Biochemist: This site on ZapC, a cell division protein from Proteus mirabilis, mixes greasy side chains, charges and exposed backbone. How does a 64-residue minibinder satisfy them all?

Target: MIIKPDDRWRWYFDDEQQKLMLDLANGMIFRSRFPSKMLSATAHQSSPFTVDDAALYYGYDEQIRQIDMPSESRAELALNALIAHRFLKPLMPKSWYFEVSHSSTRPYLAQVVETALKDSNEKVLFLVAEVGEQACLCLLAQPQLALFDRTLTFCDPLKIMNDRLSEYHKQSEPRSFLYEKVI

Starting binder: MTEKFIEIAVEYLNSFHEGFDEEKSKFYEEGNYLVVELEDGKKIYFEIEGDKLIYDSFFNKKLQ

The predicted pose of the binder on its target:
């Protein structure tokens, strides 16, 4: 199903729940996952869901279709990428987990990218939510990632230097999102 | 109110959940949630807040 954003959709911050919310104007509310301390001041003000928001969402959704995942997970990743792009505070790069890439191409907005973990050489998928000059804000585009000092889960943000990112090639069969139920 | 909540949930699932079939799904309240049990037995939880539903995909993944 393709989401058709509505000009009645609104962002707002719920002080009781300490969460950024998206009011879908028909009685349904989407609650975002980011802790309030990661959100910029603009997240605390009510604002409309704009045409630019819709364009970003469609751009993320189009690229995410390269990854084999359920439609609800695709929507979740696209919405969280939009939220990260618009409302997340700047992050410091944390690229020491990943090998330097030999790719010569620049990353682009909404791109699905691969990284390789140091030591294991495990391939890890990310979605580029925001492009910077030397680093990208990325969201984890697979169910889980175990790092040496912490575990990331689907949609967790990480800022990664561009020289760690490479093009995703569907022939490299990412791990199926649905084969193993995530706890 | 339950019938209204079912309407809201169905509209959401038709937009976001490919393969959702309202006719083959079960709808019931459990605690403070509207629960939608899909054909394959998977459950989707919508939190009831006043006259609205809240969907949280992270919460739903944890419950599975």
């Amino acid at each position: 199903m393709i989401i058709k954003p509505d000009d009645r959709w609104r962002w707002y911050f719920d002080d009781e729940q300490q969460k950024l919310m998206l009011d879908l104007a028909n009685g349904m509310i989407f609650r975002s996952r980011f802790p309030s301390k990661m959100l910029s001041a603009t997240a605390h003000q009510s604002s409309p869901f704009t045409v630019d928001d819709a364009a970003l969402y469609y751009g993320y959704d189009e690229q995410i279709r390269q990854i084999d995942m359920p439609s609800e997970s695709r929507a979740e990743l696209a919405l969280n990428a939009l939220i990260a792009h618009r409302f997340l505070k700047p992050l410091m790069p944390k690229s020491w987990y990943f090998e330097v890439s030999h790719s010569s191409t620049r990353p682009y907005l909404a791109q699905v990218v691969e990284t390789a973990l140091k030591d294991s050489n495990e391939k890890v998928l990310f979605l580029v939510a925001e492009v910077g000059e030397q680093a990208c804000l990325c969201l984890l585009a697979q169910p889980q990632l175990a790092l040496f000092d912490r575990t990331l889960t689907f949609c967790d943000p990480l800022k990664i230097m561009n020289d760690r990112l490479s093009e995703y090639h569907k022939q490299s069969e990412p791990r199926s999102f649905l084969y193993e139920k995530v706890i | 109110m339950t019938e209204k909540f079912i309407e809201i949930a169905v509209e959401y699932l038709n937009s976001f959940h490919e393969g959702f079939d309202e006719e083959k799904s079960k709808f019931y309240e459990e605690g403070n949630y509207l629960v939608v049990e899909l054909e394959d037995g998977k459950k989707i939880y919508f939190e009831i807040e006043g006259d609205k539903l809240i969907y949280d995909s992270f919460f739903n993944k944890k419950l599975q």

Structural biologist: It pairs its fourth strand with a ZapC strand and sets helices against the neighbouring surface. All structures and binding outcomes here are computed predictions, not measurements. Mutations always belong to the binder, and each candidate is built from and compared with the best design so far.

Biochemist: Take p.Ile8Leu + p.Ser15Leu + p.Tyr55Trp + p.Lys61Ile. Ile8 touches ZapC's Gly27 and Met28, Ser15 grazes its N-terminus, Tyr55 meets its Phe30, and Lys61 salt-bridges its Glu76. Improvement or regression?

Structural biologist: A large predicted regression. Trp55 reaches toward ZapC's Ile3, Ala75 and Leu79, but the binder shifts and Ile61 loses steady contact. Added bulk or the lost salt bridge could be responsible.

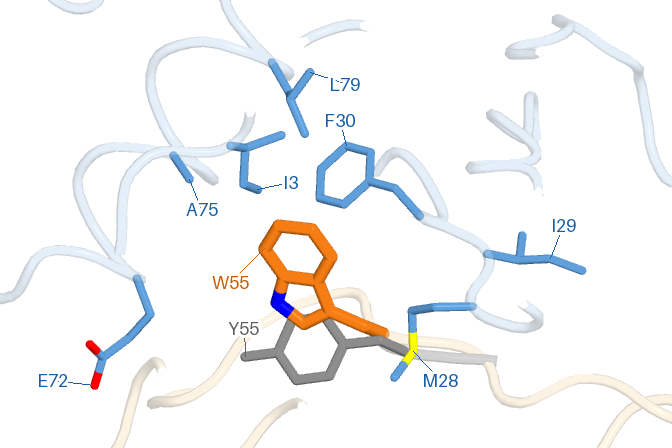
The p.Tyr55Trp site, with the old side chain gray, the new orange, and target residues including Ile3, Phe30 and Leu79 blue. Here and below, any dashes link polar atoms that lie close in one sampled model; a bond that most other predictions lack is treated as absent in the text.

Biochemist: Lys52, on the pairing strand, salt-bridges ZapC's Asp23 and touches its Gly27 and Ile29. Is p.Lys52Thr harmful or helpful?

Structural biologist: Roughly neutral in the model, so it isn't kept. Threonine retains only the Ile29 contact, suggesting that this salt bridge contributes little.

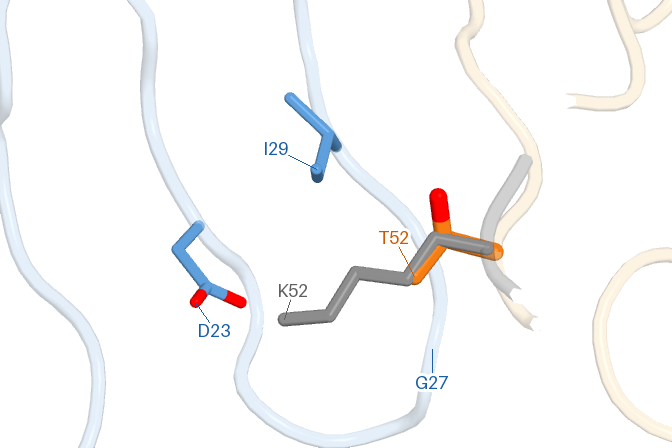
The p.Lys52Thr site with target Asp23, Gly27 and Ile29.

Biochemist: Loop residue Glu18 hydrogen-bonds to ZapC's Met1 and Ser71 and pairs with its Arg74. What is the binding consequence of p.Glu18Ser?

Structural biologist: Essentially none predicted. Serine gives up the target's Met1 and Arg74 but adds a side-chain hydrogen bond to its Ser71, which may compensate.

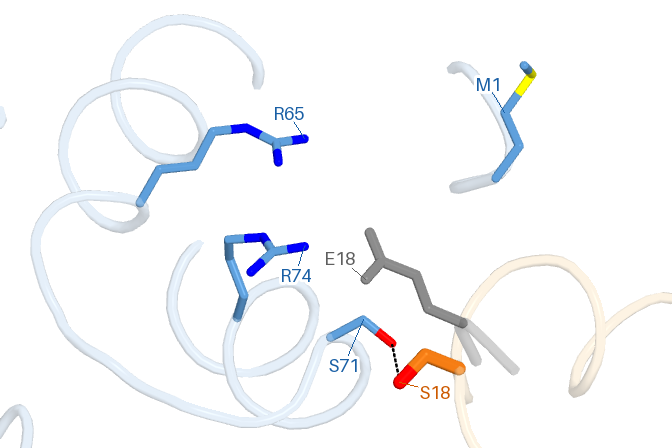
The p.Glu18Ser site with target Met1, Ser71 and Arg74.

Biochemist: How does p.Ile8Met + p.Glu11Leu + p.Lys52His + p.Lys62Arg change binding? Ile8, Glu11 and Lys52 engage ZapC's Met28, Asn26 and Asp23 respectively; Lys62 has no regular partner.

Structural biologist: It erodes predicted binding. Leu11 gains the target's N-terminus, but the Met28 contact, Asn26 hydrogen bond and Asp23 bridge disappear. Those losses may add up, though no mutation can be blamed alone.

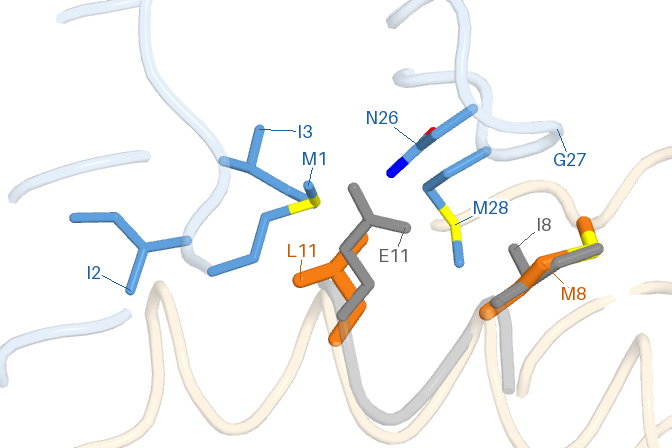
The p.Ile8Met + p.Glu11Leu sites with target Met1, Ile3, Asn26 and Met28.

Biochemist: Back to Glu18, beside ZapC's Met1, Ser71 and Arg74. Would p.Glu18Asp lose grip?

Structural biologist: No, its predicted grip tightens, making it the best design so far. Aspartate keeps the target's Ser71 and Arg74 while releasing Met1. Perhaps a shorter side chain sacrifices less freedom in forming the same salt bridge.

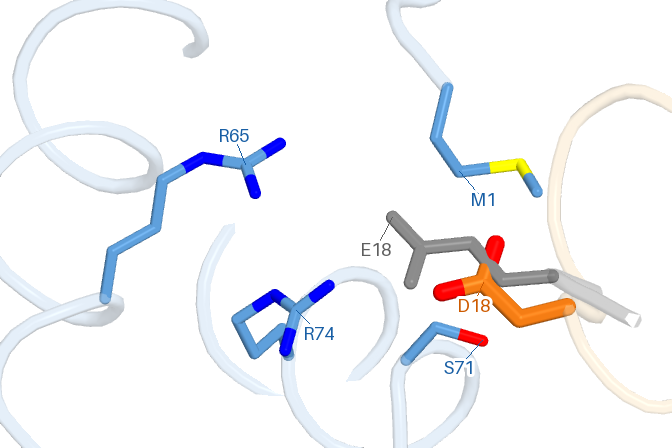
The p.Glu18Asp site with target Met1, Ser71 and Arg74.

Biochemist: Neighbouring His17 rests against ZapC's Glu72. Your verdict on p.His17Leu: help, hindrance or neither?

Structural biologist: Neither, by prediction, so histidine stays. Leucine leans on the same glutamate, suggesting that a polar side chain is optional here.

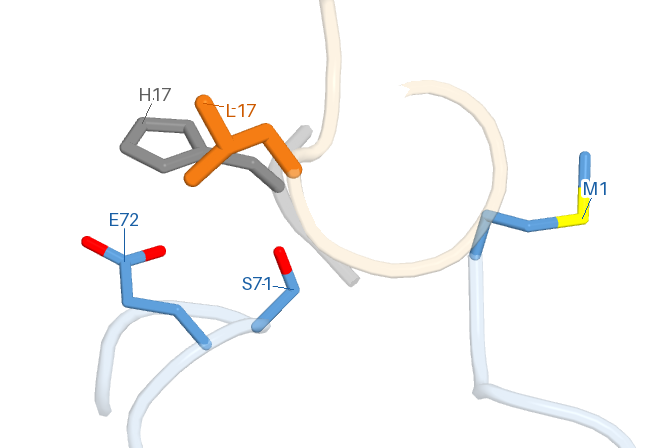
The p.His17Leu site with target Met1, Ser71 and Glu72.

Biochemist: Consider p.Ile8Thr + p.Tyr12Ile + p.Leu53Ile + p.Asp56Ile. The first three positions surround ZapC's Met28, and Asp56 pairs with its Arg31. Improvement or regression?

Structural biologist: A severe predicted regression. No reliable bound arrangement emerges, so new contacts can't be described. Reshaping the hydrophobic cluster while removing a salt bridge may be too disruptive.

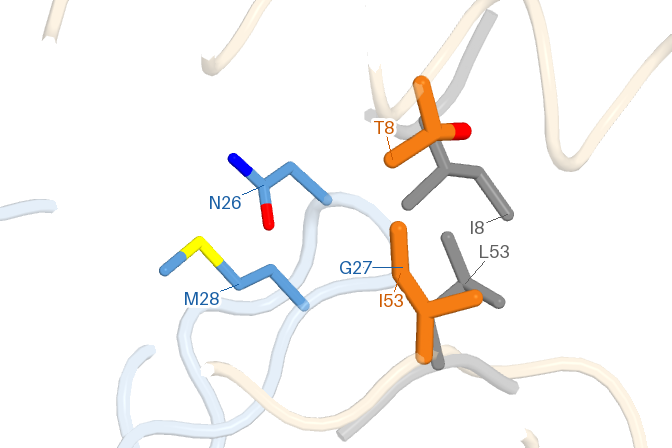
The p.Ile8Thr + p.Leu53Ile sites with target Asn26, Gly27 and Met28.

Biochemist: Glu39 sits in a loop without lasting target contact. Is p.Glu39Asp harmful or helpful?

Structural biologist: Neither, as modelled, and it is set aside. Aspartate also stays clear of ZapC and preserves the charge, which probably explains the indifference.

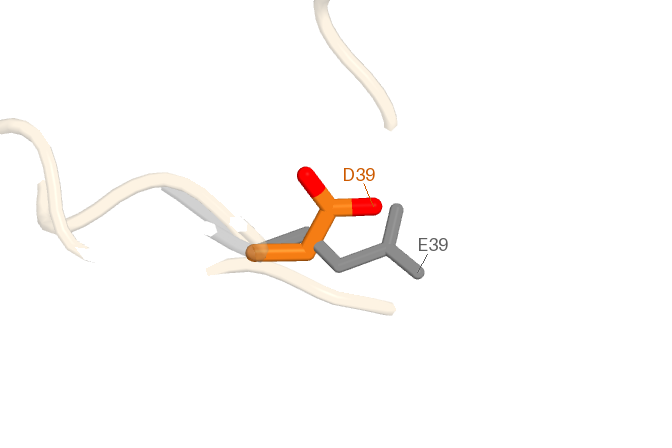
The p.Glu39Asp site, with no target residue near enough to draw.

Biochemist: Lys61, in the second helix, salt-bridges ZapC's Glu76 and touches its Phe154. What is predicted for p.Lys61Arg?

Structural biologist: Improvement. It is carried forward with Asp18. Arginine keeps the same partners, so contacts alone don't explain the gain; its flat guanidinium group may better suit a carboxylate beside an aromatic ring.

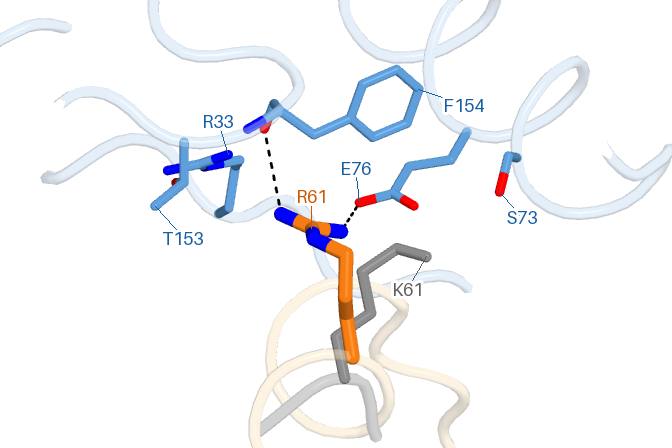
The p.Lys61Arg site with target Arg33, Glu76 and Phe154.

Biochemist: How does p.Glu11Asp + p.His17Phe + p.Glu22Pro + p.Ser57Pro change binding? Glu11 touches ZapC's Asn26, His17 and Ser57 hydrogen-bond to its Glu72 and Glu76 respectively, and Glu22 has no stable partner there.

Structural biologist: It boosts predicted binding, and all four are kept. Asp11 hydrogen-bonds to the target's Met1 backbone, Phe17 lies against its Glu72, and Pro57 against its Phe30 and Glu76. Proline may also steady the start of the second helix, but the credit belongs to the group.

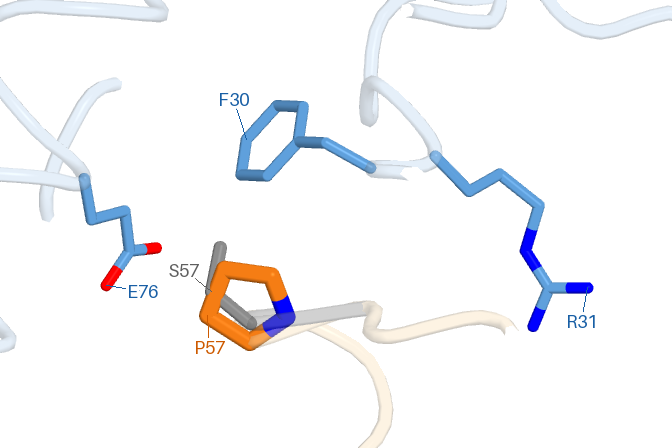
The p.Ser57Pro site with target Phe30, Arg31 and Glu76.

Biochemist: Would p.Lys42His + p.Leu53Trp + p.Asp56Glu + p.Phe58Asp lose grip? In order, those positions contact ZapC's Glu72, Met28, Arg31 and Arg33.

Structural biologist: Yes, its modelled grip loosens greatly, despite new salt bridges from Glu56 to the target's Lys19 and from Asp58 to its Arg33. His42 loses the Glu72 bridge, and Trp53 may crowd ZapC's Met28, though the effects can't be separated.

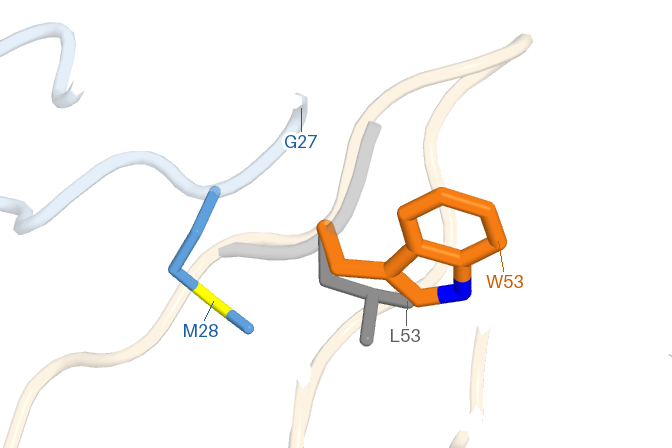
The p.Leu53Trp site with target Gly27 and Met28.

Biochemist: Your verdict on p.Asp11Glu + p.Asp18Glu + p.Glu49Asp + p.Phe59Val? Asp11 bonds to ZapC's Met1, Asp18 to its Arg74 and Glu49 to its Gln17, while Phe59 skims its Arg31.

Structural biologist: Neither help nor hindrance is predicted, so nothing is adopted. Glu11 returns to the target's Asn26, and Glu18 regains its Met1. Asp49 sits clear of ZapC's Asp14, so eased repulsion might offset the cost of undoing Asp18.

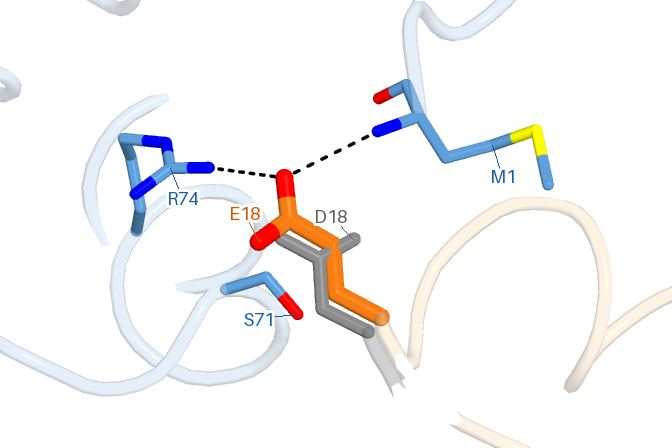
The p.Asp18Glu site with target Met1, Ser71 and Arg74.

Biochemist: Asn14, in the first helix, only brushes ZapC's Ile2. Is p.Asn14Leu an improvement or a regression?

Structural biologist: Neither; its predicted binding is on par, and asparagine stays. Leucine makes equally faint contact, probably too little for its hydrophobicity to count.

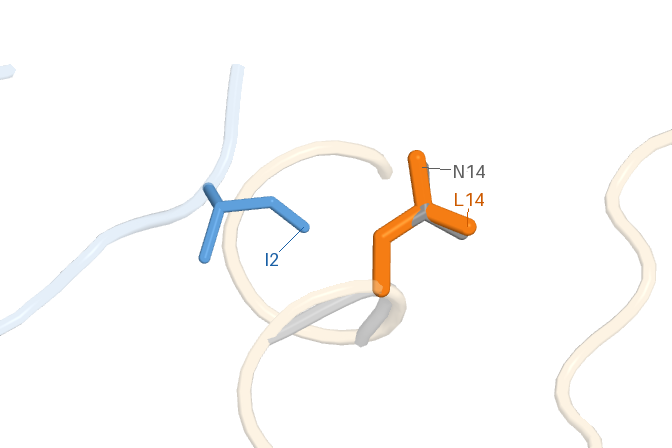
The p.Asn14Leu site with target Ile2.

Biochemist: Phe46, on the third strand, presses against ZapC's Met28. Is p.Phe46Ile harmful or helpful?

Structural biologist: Very harmful, the prediction says. Isoleucine still reaches that methionine, but binder Asp11 loses the target's Met1 and Ile3. The aromatic ring may both fit methionine better and hold the first helix in position.

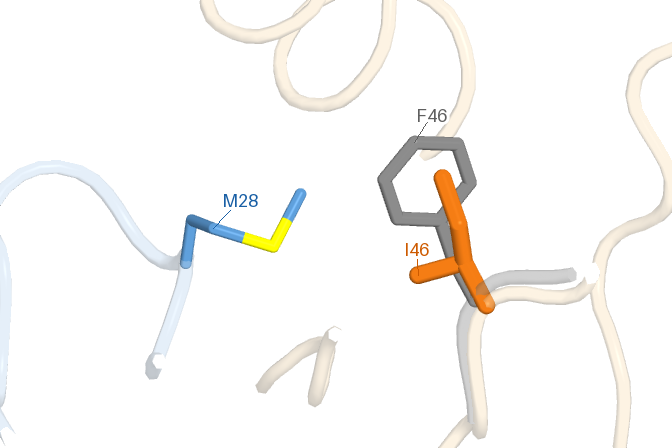
The p.Phe46Ile site with target Met28.

Biochemist: Glu7, in the first helix, has no persistent contact with ZapC. What is the consequence of p.Glu7Gln?

Structural biologist: A slight predicted decline. Glutamine finds no partner either, while binder Asp11 lets go of the target's N-terminus. Any effect seems indirect, and the local contacts don't explain it.

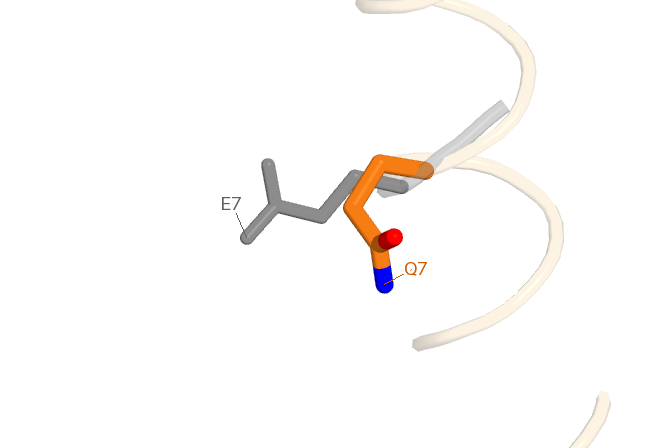
The p.Glu7Gln site, with no target residue close enough to show.

Biochemist: How does p.Phe17Lys + p.Lys52His + p.Leu53Thr + p.Asp56Ser change binding? Those positions meet ZapC's Glu72, Asp23, Met28 and Arg31 respectively.

Structural biologist: It sharply erodes predicted binding, leaving no trustworthy placement from which to read contacts. Losing hydrophobic bulk and salt bridges around the pairing strand is a plausible cause.

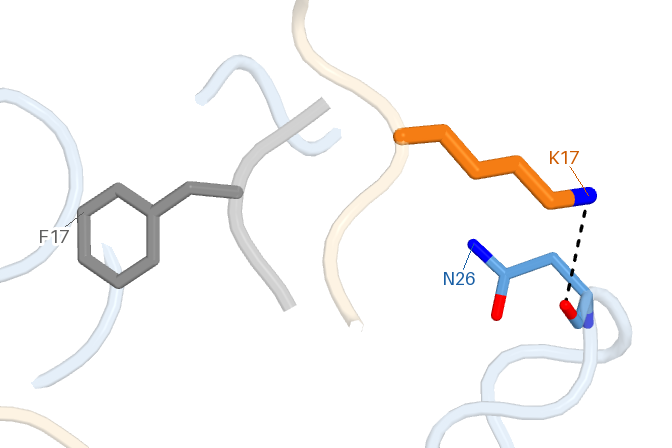
The p.Phe17Lys site, with the old binder laid onto the new pose, near target Asn26.

Biochemist: Which design comes out best overall?

Structural biologist: The one carrying p.Glu11Asp + p.His17Phe + p.Glu18Asp + p.Glu22Pro + p.Ser57Pro + p.Lys61Arg. Its interface is confidently modelled, and it is predicted to bind far better than the starting binder.

Its sequence: MTEKFIEIAVDYLNSFFDGFDPEKSKFYEEGNYLVVELEDGKKIYFEIEGDKLIYDPFFNRKLQ

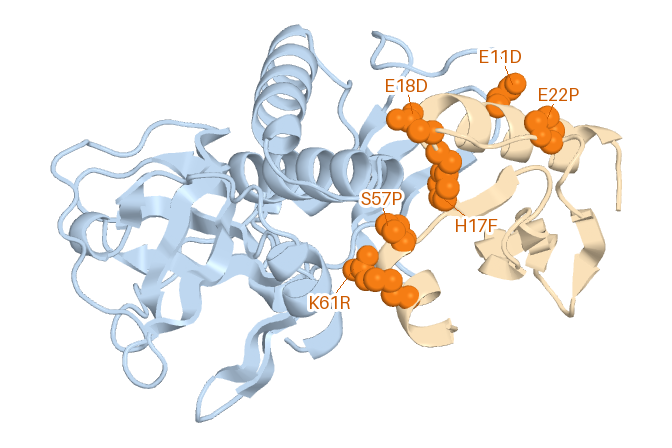
The whole final complex, target pale blue and binder pale orange, with side chains that differ from the start as orange spheres.

Biochemist: So what does this target want from a binder?

Structural biologist: The predictions favor backbone pairing from binder Leu53 and Tyr55 to ZapC's Gly27, Ile29 and Arg31, with its Met28 enclosed by the binder's Ile8, Tyr12, Phe46 and Leu53. The clearest side-chain preference there is phenylalanine over isoleucine at 46.

Around that core, they favor a short acid at binder position 18 facing ZapC's Arg74, and arginine at 61 beside its Glu76 and Phe154. Binder Phe16 also rests on the target's Ile3 and Ala75, though no candidate varies it. Asp11, Phe17, Pro22 and Pro57 are supported only as a set, while positions 14, 39 and 52 tolerate the single mutations tried.

They argue against disturbing binder Leu53 together with Asp56, the partner of ZapC's Arg31, and caution against tryptophan at 55 or losing the positive charge at 61, although all of that comes from combined mutations. Extra contacts and salt bridges don't guarantee a gain: the predictions favor preserving the hydrophobic core and strand pairing, then refining the shape of the charged side chains around them.